Designing a minibinder against bacterial ubiquinol-cytochrome c reductase

The target is bacterial ubiquinol-cytochrome c reductase, possibly a single domain of it.

Target sequence: MKYWLCKTEPSVYSFDQLEADHETRWDGVRNATALIHIRAMVVGDCVVIYHSGDVRSAVGLAEVISAPHPDPEAGDPRWTVVDVRATKRLEPPVSLAYLKQLPEFAGSPLVRISRLSVLPLTDEQFKLITAVNS

Starting binder sequence: MTLRELREFFRERGWDRYFERGRFGRGEFNNILDEILEYVEGNRREEYERFLDDLDFDIPEEVKREIKRDVLEEFFREDQ

Structure prediction before any mutation:
């Protein structure tokens, strides 16, 4: 099992909305590095849902429920998507400010590459995010 | 200048299509614009140009040249 973090602006599509929809297709990503990460996902992988913009916090968990595949609505095989299903809310949210203080995140793209919307987490990083809610 | 003004400048020119398609790419686009705003506020022309050249997006070279030129002309101060 691998762990990922995916960013969404809550004013556009929030974790509340993902919970209401139960599942969604993570589409529209165009960054080449983010697409490499999507292509590396497998069914059963765990995704931390992160609210970007002013919130800047991990807010929930989801599960990858489809293999990576070309977006059937796009005419270019490079545009890869997965489907995800909401699994658990993180209460309280785990802020970027908190995570930035942890040495385990010093090299993370979450801290170093604010524009990257899909990124891998190490097992320790995932544990630290979810331990706040233990 | 504000993030909203820069975003509208990009959208008027159709450049936003190369950075995001809808919900899940929008955060990347906004973070790119925030970084551009920092270069504009500091009048850091060379860093802005390198930032665009190094972007990890599939942008046609002609469009990349347009973005560089038009943002420099519209928002950066003249070099002394």
């Amino acid at each position: 099992m691998k762990y990922w973090l995916c960013k969404t602006e809550p004013s556009v599509y929030s974790f509340d909305q993902l919970e209401a929809d139960h599942e969604t297709r993570w589409d529209g990503v165009r960054n080449a590095t983010a697409l490499i990460h999507i292509r590396a996902m497998v069914v059963g992988d765990c995704v931390v849902i992160y609210h970007s913009g002013d919130v800047r916090s991990a807010v929930g968990l989801a599960e990858v429920i489809s293999a990576p595949h070309p977006d059937p609505e796009a005419g270019d095989p490079r545009w890869t998507v997965v489907d995800v299903r909401a699994t658990k809310r993180l209460e309280p949210p785990v802020s970027l400010a908190y995570l930035k203080q942890l040495p385990e995140f010093a090299g993370s793209p979450l801290v170093r590459i604010s524009r990257l919307s899909v990124l891998p987490l190490t097992d320790e990083q995932f544990k630290l995010i979810t331990a706040v809610n233990s | 200048m504000t993030l909203r003004e820069l975003r509208e400048f990009f959208r008027e020119r159709g450049w936003d299509r190369y950075f995001e398609r809808g919900r899940f790419g929008r955060g990347e686009f906004n973070n790119i614009l925030d970084e551009i705003l920092e270069y504009v506020e500091g009048n850091r022309r060379e860093e802005y140009e390198r930032f665009l050249d190094d972007l990890d997006f599939d942008i046609p070279e002609e469009v990349k040249r347009e973005i560089k030129r038009d943002v420099l002309e519209e928002f950066f101060r003249e070099d002394q």

Every structure and outcome here reflects how a prediction model sees the interface, and none comes from a laboratory measurement.

Q: Trial 1 takes the starting design as the reference. What happens with Phe19→Leu in the binder's second helix and Phe24→Tyr in its third?

A: Predicted binding is far weaker. In the reference, binder Phe19 only grazes target Arg30, while binder Phe24 nestles against target Thr8, Tyr13, Thr24 and Trp26. Tyrosine's added hydroxyl may not fit there, but the variant cannot be placed reliably on the target, and either replacement could contribute.

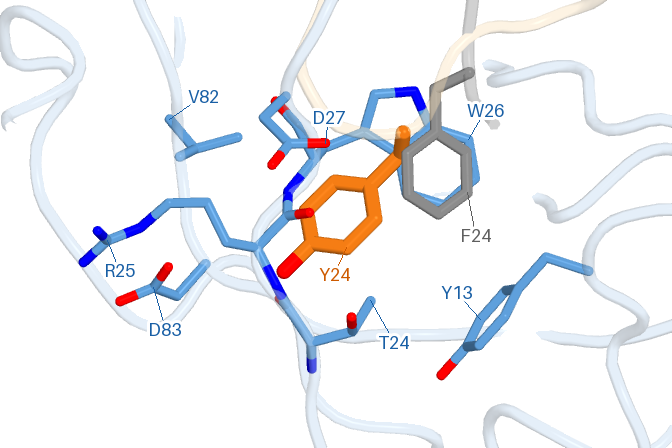
Phe24→Tyr laid onto the reference pose, with the old side chain gray, the new one orange and target residues, including Tyr13, Thr24 and Trp26, blue. Throughout, dashed lines are the polar contacts of just the one model drawn; the description keeps to bonds found in a majority of the models.

Q: What does Phe24→Thr do alone in trial 2?

A: Computed binding goes down, and no dependable complex emerges. Small, polar threonine probably cannot cover the surface that the phenyl ring shares with target Tyr13 and Trp26.

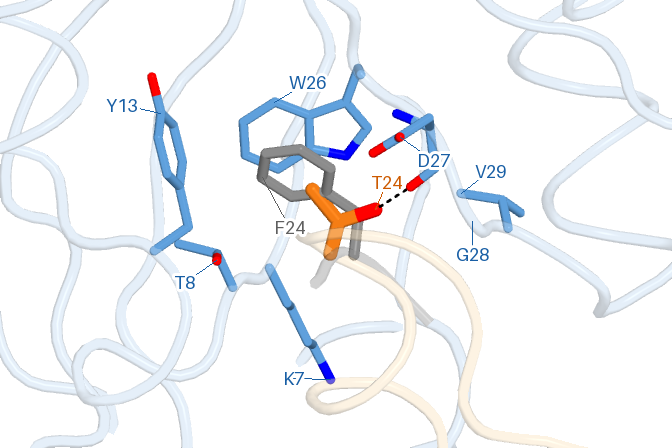
Phe24→Thr beside target Thr8, Tyr13 and Trp26.

Q: Trial 3 pairs Phe24→Val with Gly27→Arg, also in the third helix. How does it fare?

A: Computed binding goes down sharply. Valine is hydrophobic but lacks the ring's reach, and arginine adds bulk where binder Gly27 lies just within touch of target Glu9 and Ser52. Lost packing and crowding are both plausible, though the variant's position is too uncertain to tell.

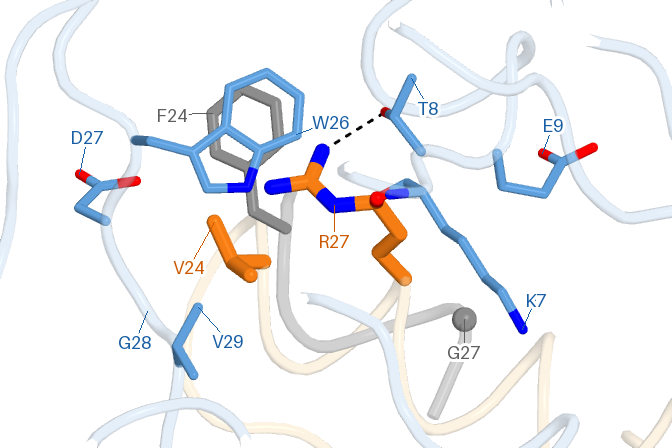
Phe24→Val and Gly27→Arg near target Thr8, Glu9 and Trp26.

Q: What comes of Glu28→Asp and Asn31→Asp, along the same binder helix, in trial 4?

A: Predicted binding is weaker. Binder Glu28 originally hydrogen-bonds to the side chain and backbone of target Ser117, and binder Asn31 to the backbone of target Ser114. The variant has no trustworthy placement, but aspartate may be too short at 28, and at 31 it lacks asparagine's hydrogen-bond donor.

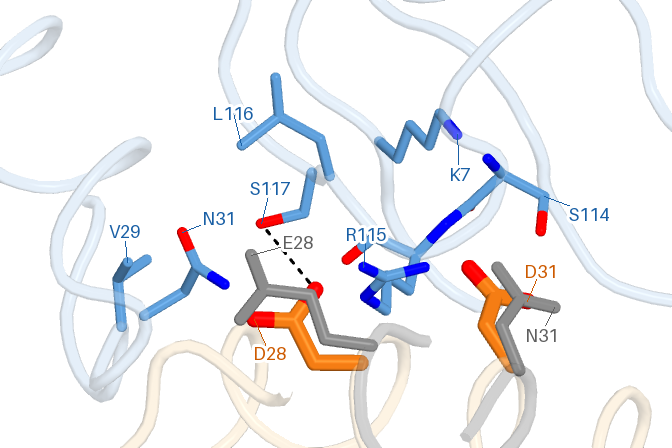
Glu28→Asp and Asn31→Asp with target Ser114, Arg115 and Ser117.

Q: Trial 5 combines Arg21→Gln in a binder loop with Asn30→His in the third helix. What is the result?

A: Computed binding is about level, so the reference stays. Binder Gln21 still rests on target Arg30 and removes a close pairing of positive charges, but loses a backbone hydrogen bond with target Gly28. Binder His30 exchanges a hydrogen bond to target Glu9 for packing against Glu9 and Gly53. Gains and losses may cancel.

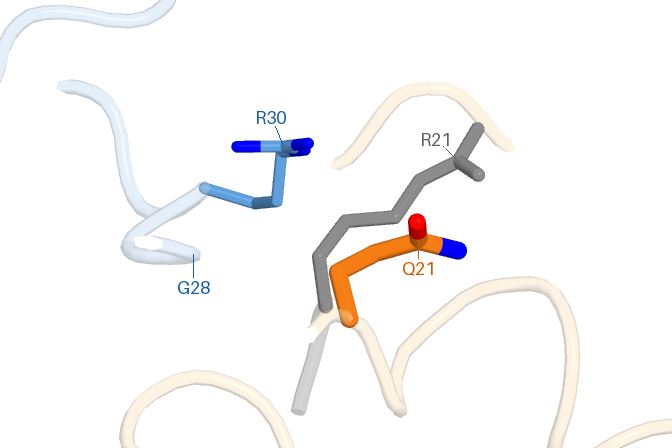
Arg21→Gln next to target Gly28 and Arg30.

Q: How does the binder respond to Glu28→Arg in trial 6?

A: Its computed binding goes down. Binder Glu28 fits among target Asn31, Arg115, Leu116 and Ser117. A longer, positive side chain could repel Arg115 and disrupt the bonds to Ser117, although there is no reliable structure to confirm this.

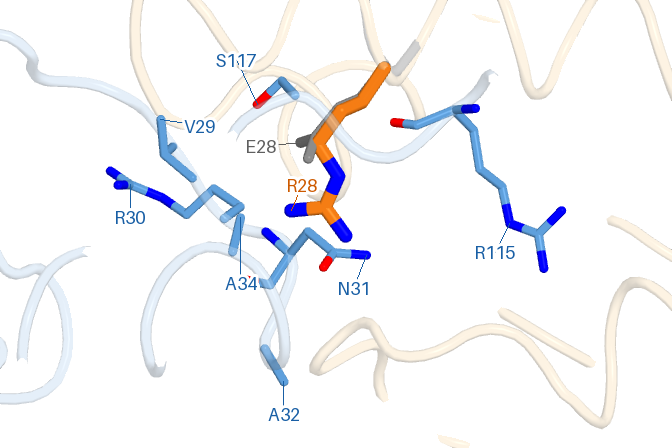
Glu28→Arg laid onto the reference pose, near target Asn31, Arg115 and Ser117.

Q: What about trial 7, with Arg23→Lys in the binder's third helix and Phe51→Met in its fourth?

A: Predicted binding is stronger, and this design becomes the reference. Binder Lys23 keeps arginine's salt bridge to target Asp27 and its hydrogen bonds to target Thr24 and the Arg25 backbone. The backbones of binder Lys23 and Phe24 now also bond to target Asp27. Binder Met51 only brushes target Arg115, where phenylalanine lay snugly, and binder Asn31 lets go of target Ser114. Closer seating around Asp27 may outweigh those losses, but neither replacement is tested alone.

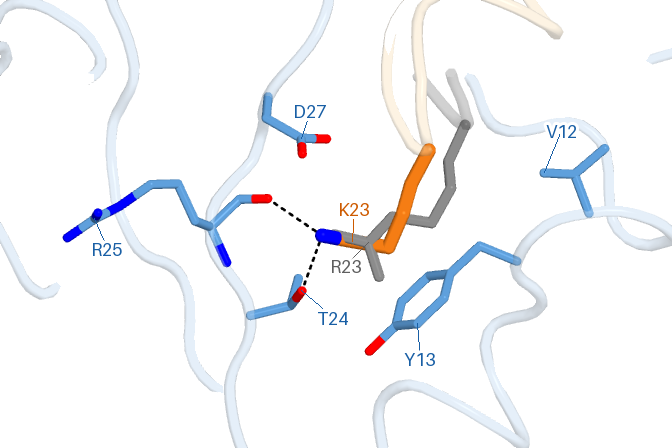
Arg23→Lys with target Tyr13, Thr24, Arg25 and Asp27.

Q: Trial 8 makes Gly25→Asn in the binder's third helix. What follows?

A: Predicted binding is much weaker. Binder Gly25 lightly touches target Asp27 and Gly28, right beside the new backbone bonds. There may be no room for a side chain, though the variant's placement is too doubtful to show it.

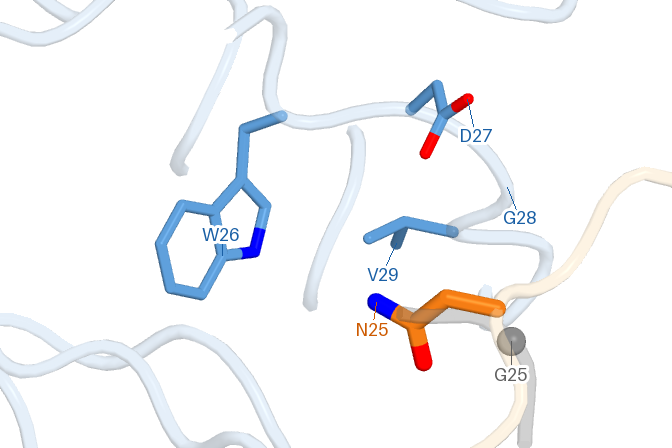
Gly25→Asn laid onto the reference pose, by target Asp27 and Gly28.

Q: And Asn30→Gly, further along that helix, in trial 9?

A: Computed binding goes up, and the replacement joins the reference. Binder position 30 gives up its hydrogen bond to target Glu9, but binder Asn31 gains one to target Ser52, and binder Glu35 settles against target Ser114 and bonds to its backbone. Removing the side chain may let the helix sit in a way that serves its neighbors better.

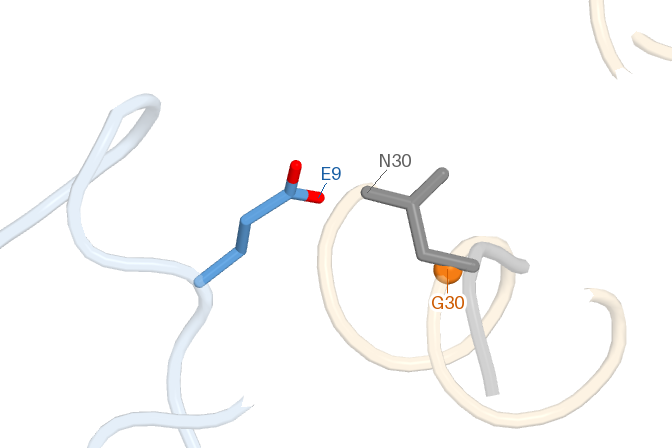
Asn30→Gly opposite target Glu9.

Q: What do Glu38→Pro in the binder's third helix and Asp58→Asn in a loop do in trial 10?

A: Together they make predicted binding weaker. Proline removes binder Glu38's hydrogen bond to target Ser114 and may distort the helix, since binder Glu35 also loses its hold on that serine. Neutral binder Asn58 bonds to the backbone of target Arg30 but forfeits the salt bridge with target Arg78. Either loss could matter.

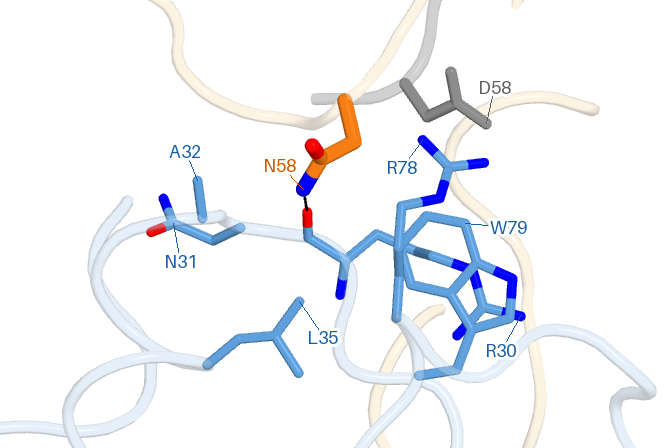
Asp58→Asn among target Arg30, Arg78 and Trp79.

Q: Trial 11 brings Phe24→Met and Gly27→His to the binder. How do they compare with the reference?

A: Computed binding goes down. Binder Met24 merely skims target Asp27, losing both the ring's broad packing and its backbone hydrogen bond, and binder Lys23 loses contacts with target Thr24 and Arg25. Binder His27 does lean on target Thr8, apparently without compensating. Flexible methionine seems a poor substitute for a flat ring, though histidine may share the blame.

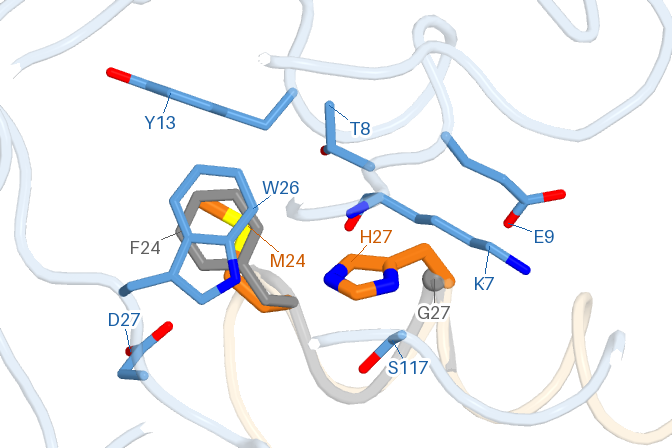
Phe24→Met and Gly27→His with target Thr8, Tyr13, Trp26 and Asp27.

Q: What is the effect of Glu62→Ser, in the binder's fifth helix, in trial 12?

A: Predicted binding is essentially unchanged, and the replacement is not kept. Neither side chain has a lasting contact with the target, which probably explains the indifference.

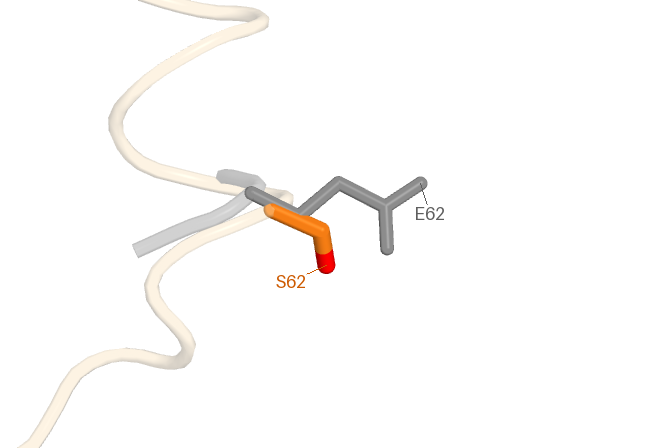
Glu62→Ser, with no target residue near enough to draw.

Q: Trial 13 applies Phe24→Thr to the current reference. What happens in this setting?

A: Predicted binding is weaker here too. Binder Thr24 hydrogen-bonds to target Asp27, but the packing against target Thr8, Tyr13, Thr24 and Trp26 disappears, and binder Lys23 loses its bond to the target Arg25 backbone. The ring appears both to cover this patch and to steady its neighbor.

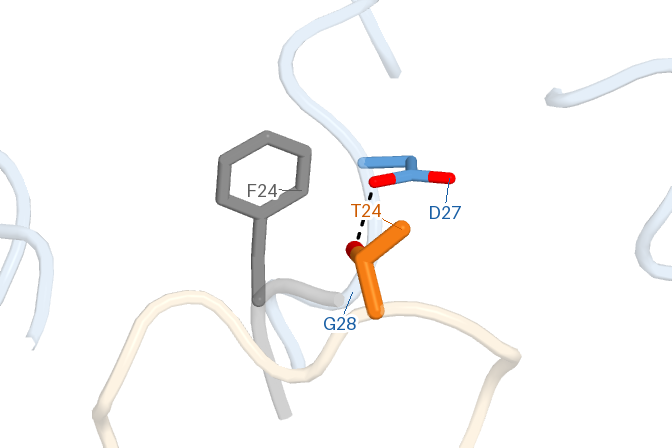
Phe24→Thr near target Asp27 and Gly28, with the reference binder laid onto the new pose.

Q: How does trial 14 turn out, with Leu52→Ile in the binder's fourth helix and Phe57→His in the following loop?

A: Computed binding goes up, and both replacements enter the reference. Binder position 52 makes no consistent target contact before or after. Binder His57 stays against target Arg30 but no longer rests on target Asn31, whose backbone gains a hydrogen bond from binder Glu28. Binder Phe24 adds a backbone bond to target Asp27, while some contacts elsewhere lapse. The Glu28 bond also appears in trials that bring no gain, so the contacts do not clearly explain the result or single out either replacement.

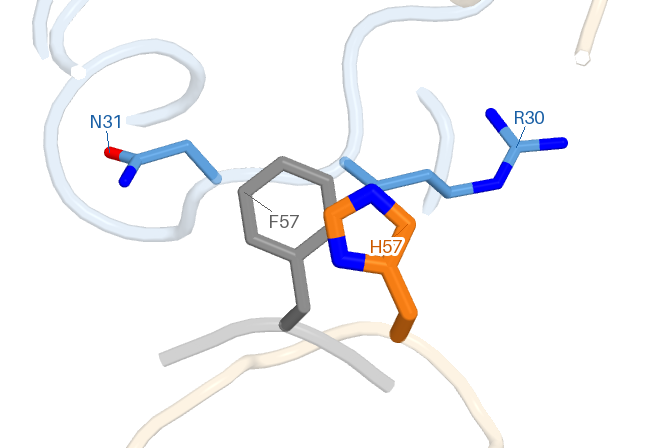
Phe57→His beside target Arg30 and Asn31.

Q: Trial 15 makes Gly22→Gln and Lys23→Tyr, where a binder loop enters the third helix. What is the outcome?

A: Computed binding goes down steeply. Binder Tyr23 only grazes target Gly28, losing lysine's salt bridge to target Asp27 and its hydrogen bonds. Binder Gln22, like the glycine, makes only faint contact. Binder Arg21 and Phe24 lose packing while binder Arg26 finds new partners, suggesting that the pair shifts this whole segment.

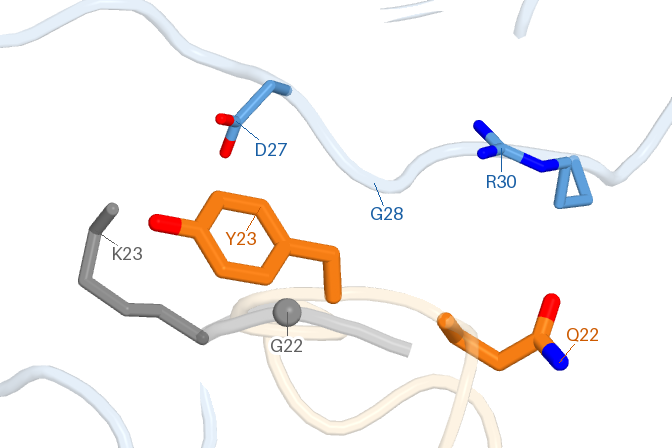
Gly22→Gln and Lys23→Tyr near target Asp27, Gly28 and Arg30, with the reference binder laid onto the new pose.

Q: What does Glu38→Asp, in the binder's third helix, do in trial 16?

A: It leaves predicted binding weaker. Binder Glu38 hydrogen-bonds to target Ser114, which aspartate scarcely reaches. The charge is the same, so length seems to matter, consistent with the loss of this bond in trial 10.

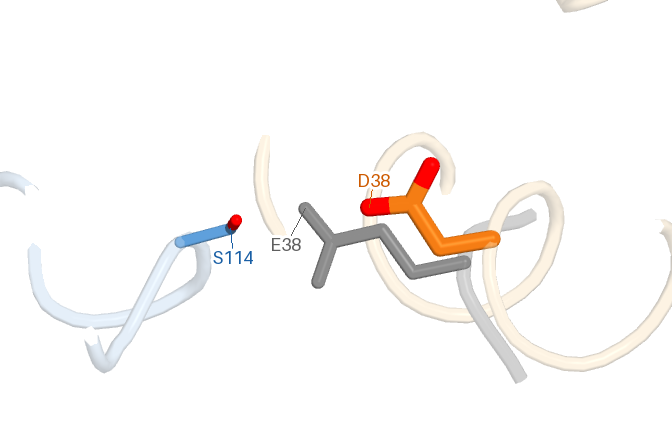
Glu38→Asp beside target Ser114.

The best design overall comes from trial 14, with far stronger predicted binding than the start. It carries Arg23→Lys, Asn30→Gly, Phe51→Met, Leu52→Ile and Phe57→His.

Final binder sequence: MTLRELREFFRERGWDRYFERGKFGRGEFGNILDEILEYVEGNRREEYERMIDDLDHDIPEEVKREIKRDVLEEFFREDQ

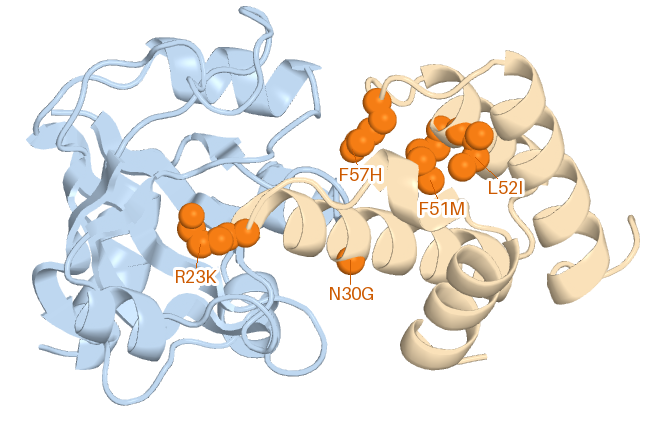
The final complex, with the target pale blue, the binder pale orange and the side chains that differ from the start as orange spheres.

The predictions favor a binder anchored by its third helix, with phenylalanine at 24 against target Thr8, Tyr13, Thr24 and Trp26. Every variant that changes this ring has weaker predicted binding, although only threonine is tested alone. They also favor lysine at 23 facing target Asp27, glutamate at 28 bonding to target Ser117, and glutamate at 38, long enough to reach target Ser114. Binder Asn31 bonds to target Ser52, and binder Asp34, Glu35 and Asp58 form salt bridges with target Arg56, Arg115 and Arg78, respectively. Glycine is preferred to asparagine at binder position 30, while Lys23, Met51, Ile52 and His57 are supported only as members of pairs.

On the binder, the predictions argue against reversing the charge at 28, shortening Glu38 or putting asparagine at 25. Less certainly, since these come in paired replacements, they discourage bulk at glycines 22 and 27, tyrosine at 23, aspartate at 28 and 31, proline at 38 and removing the charge at 58.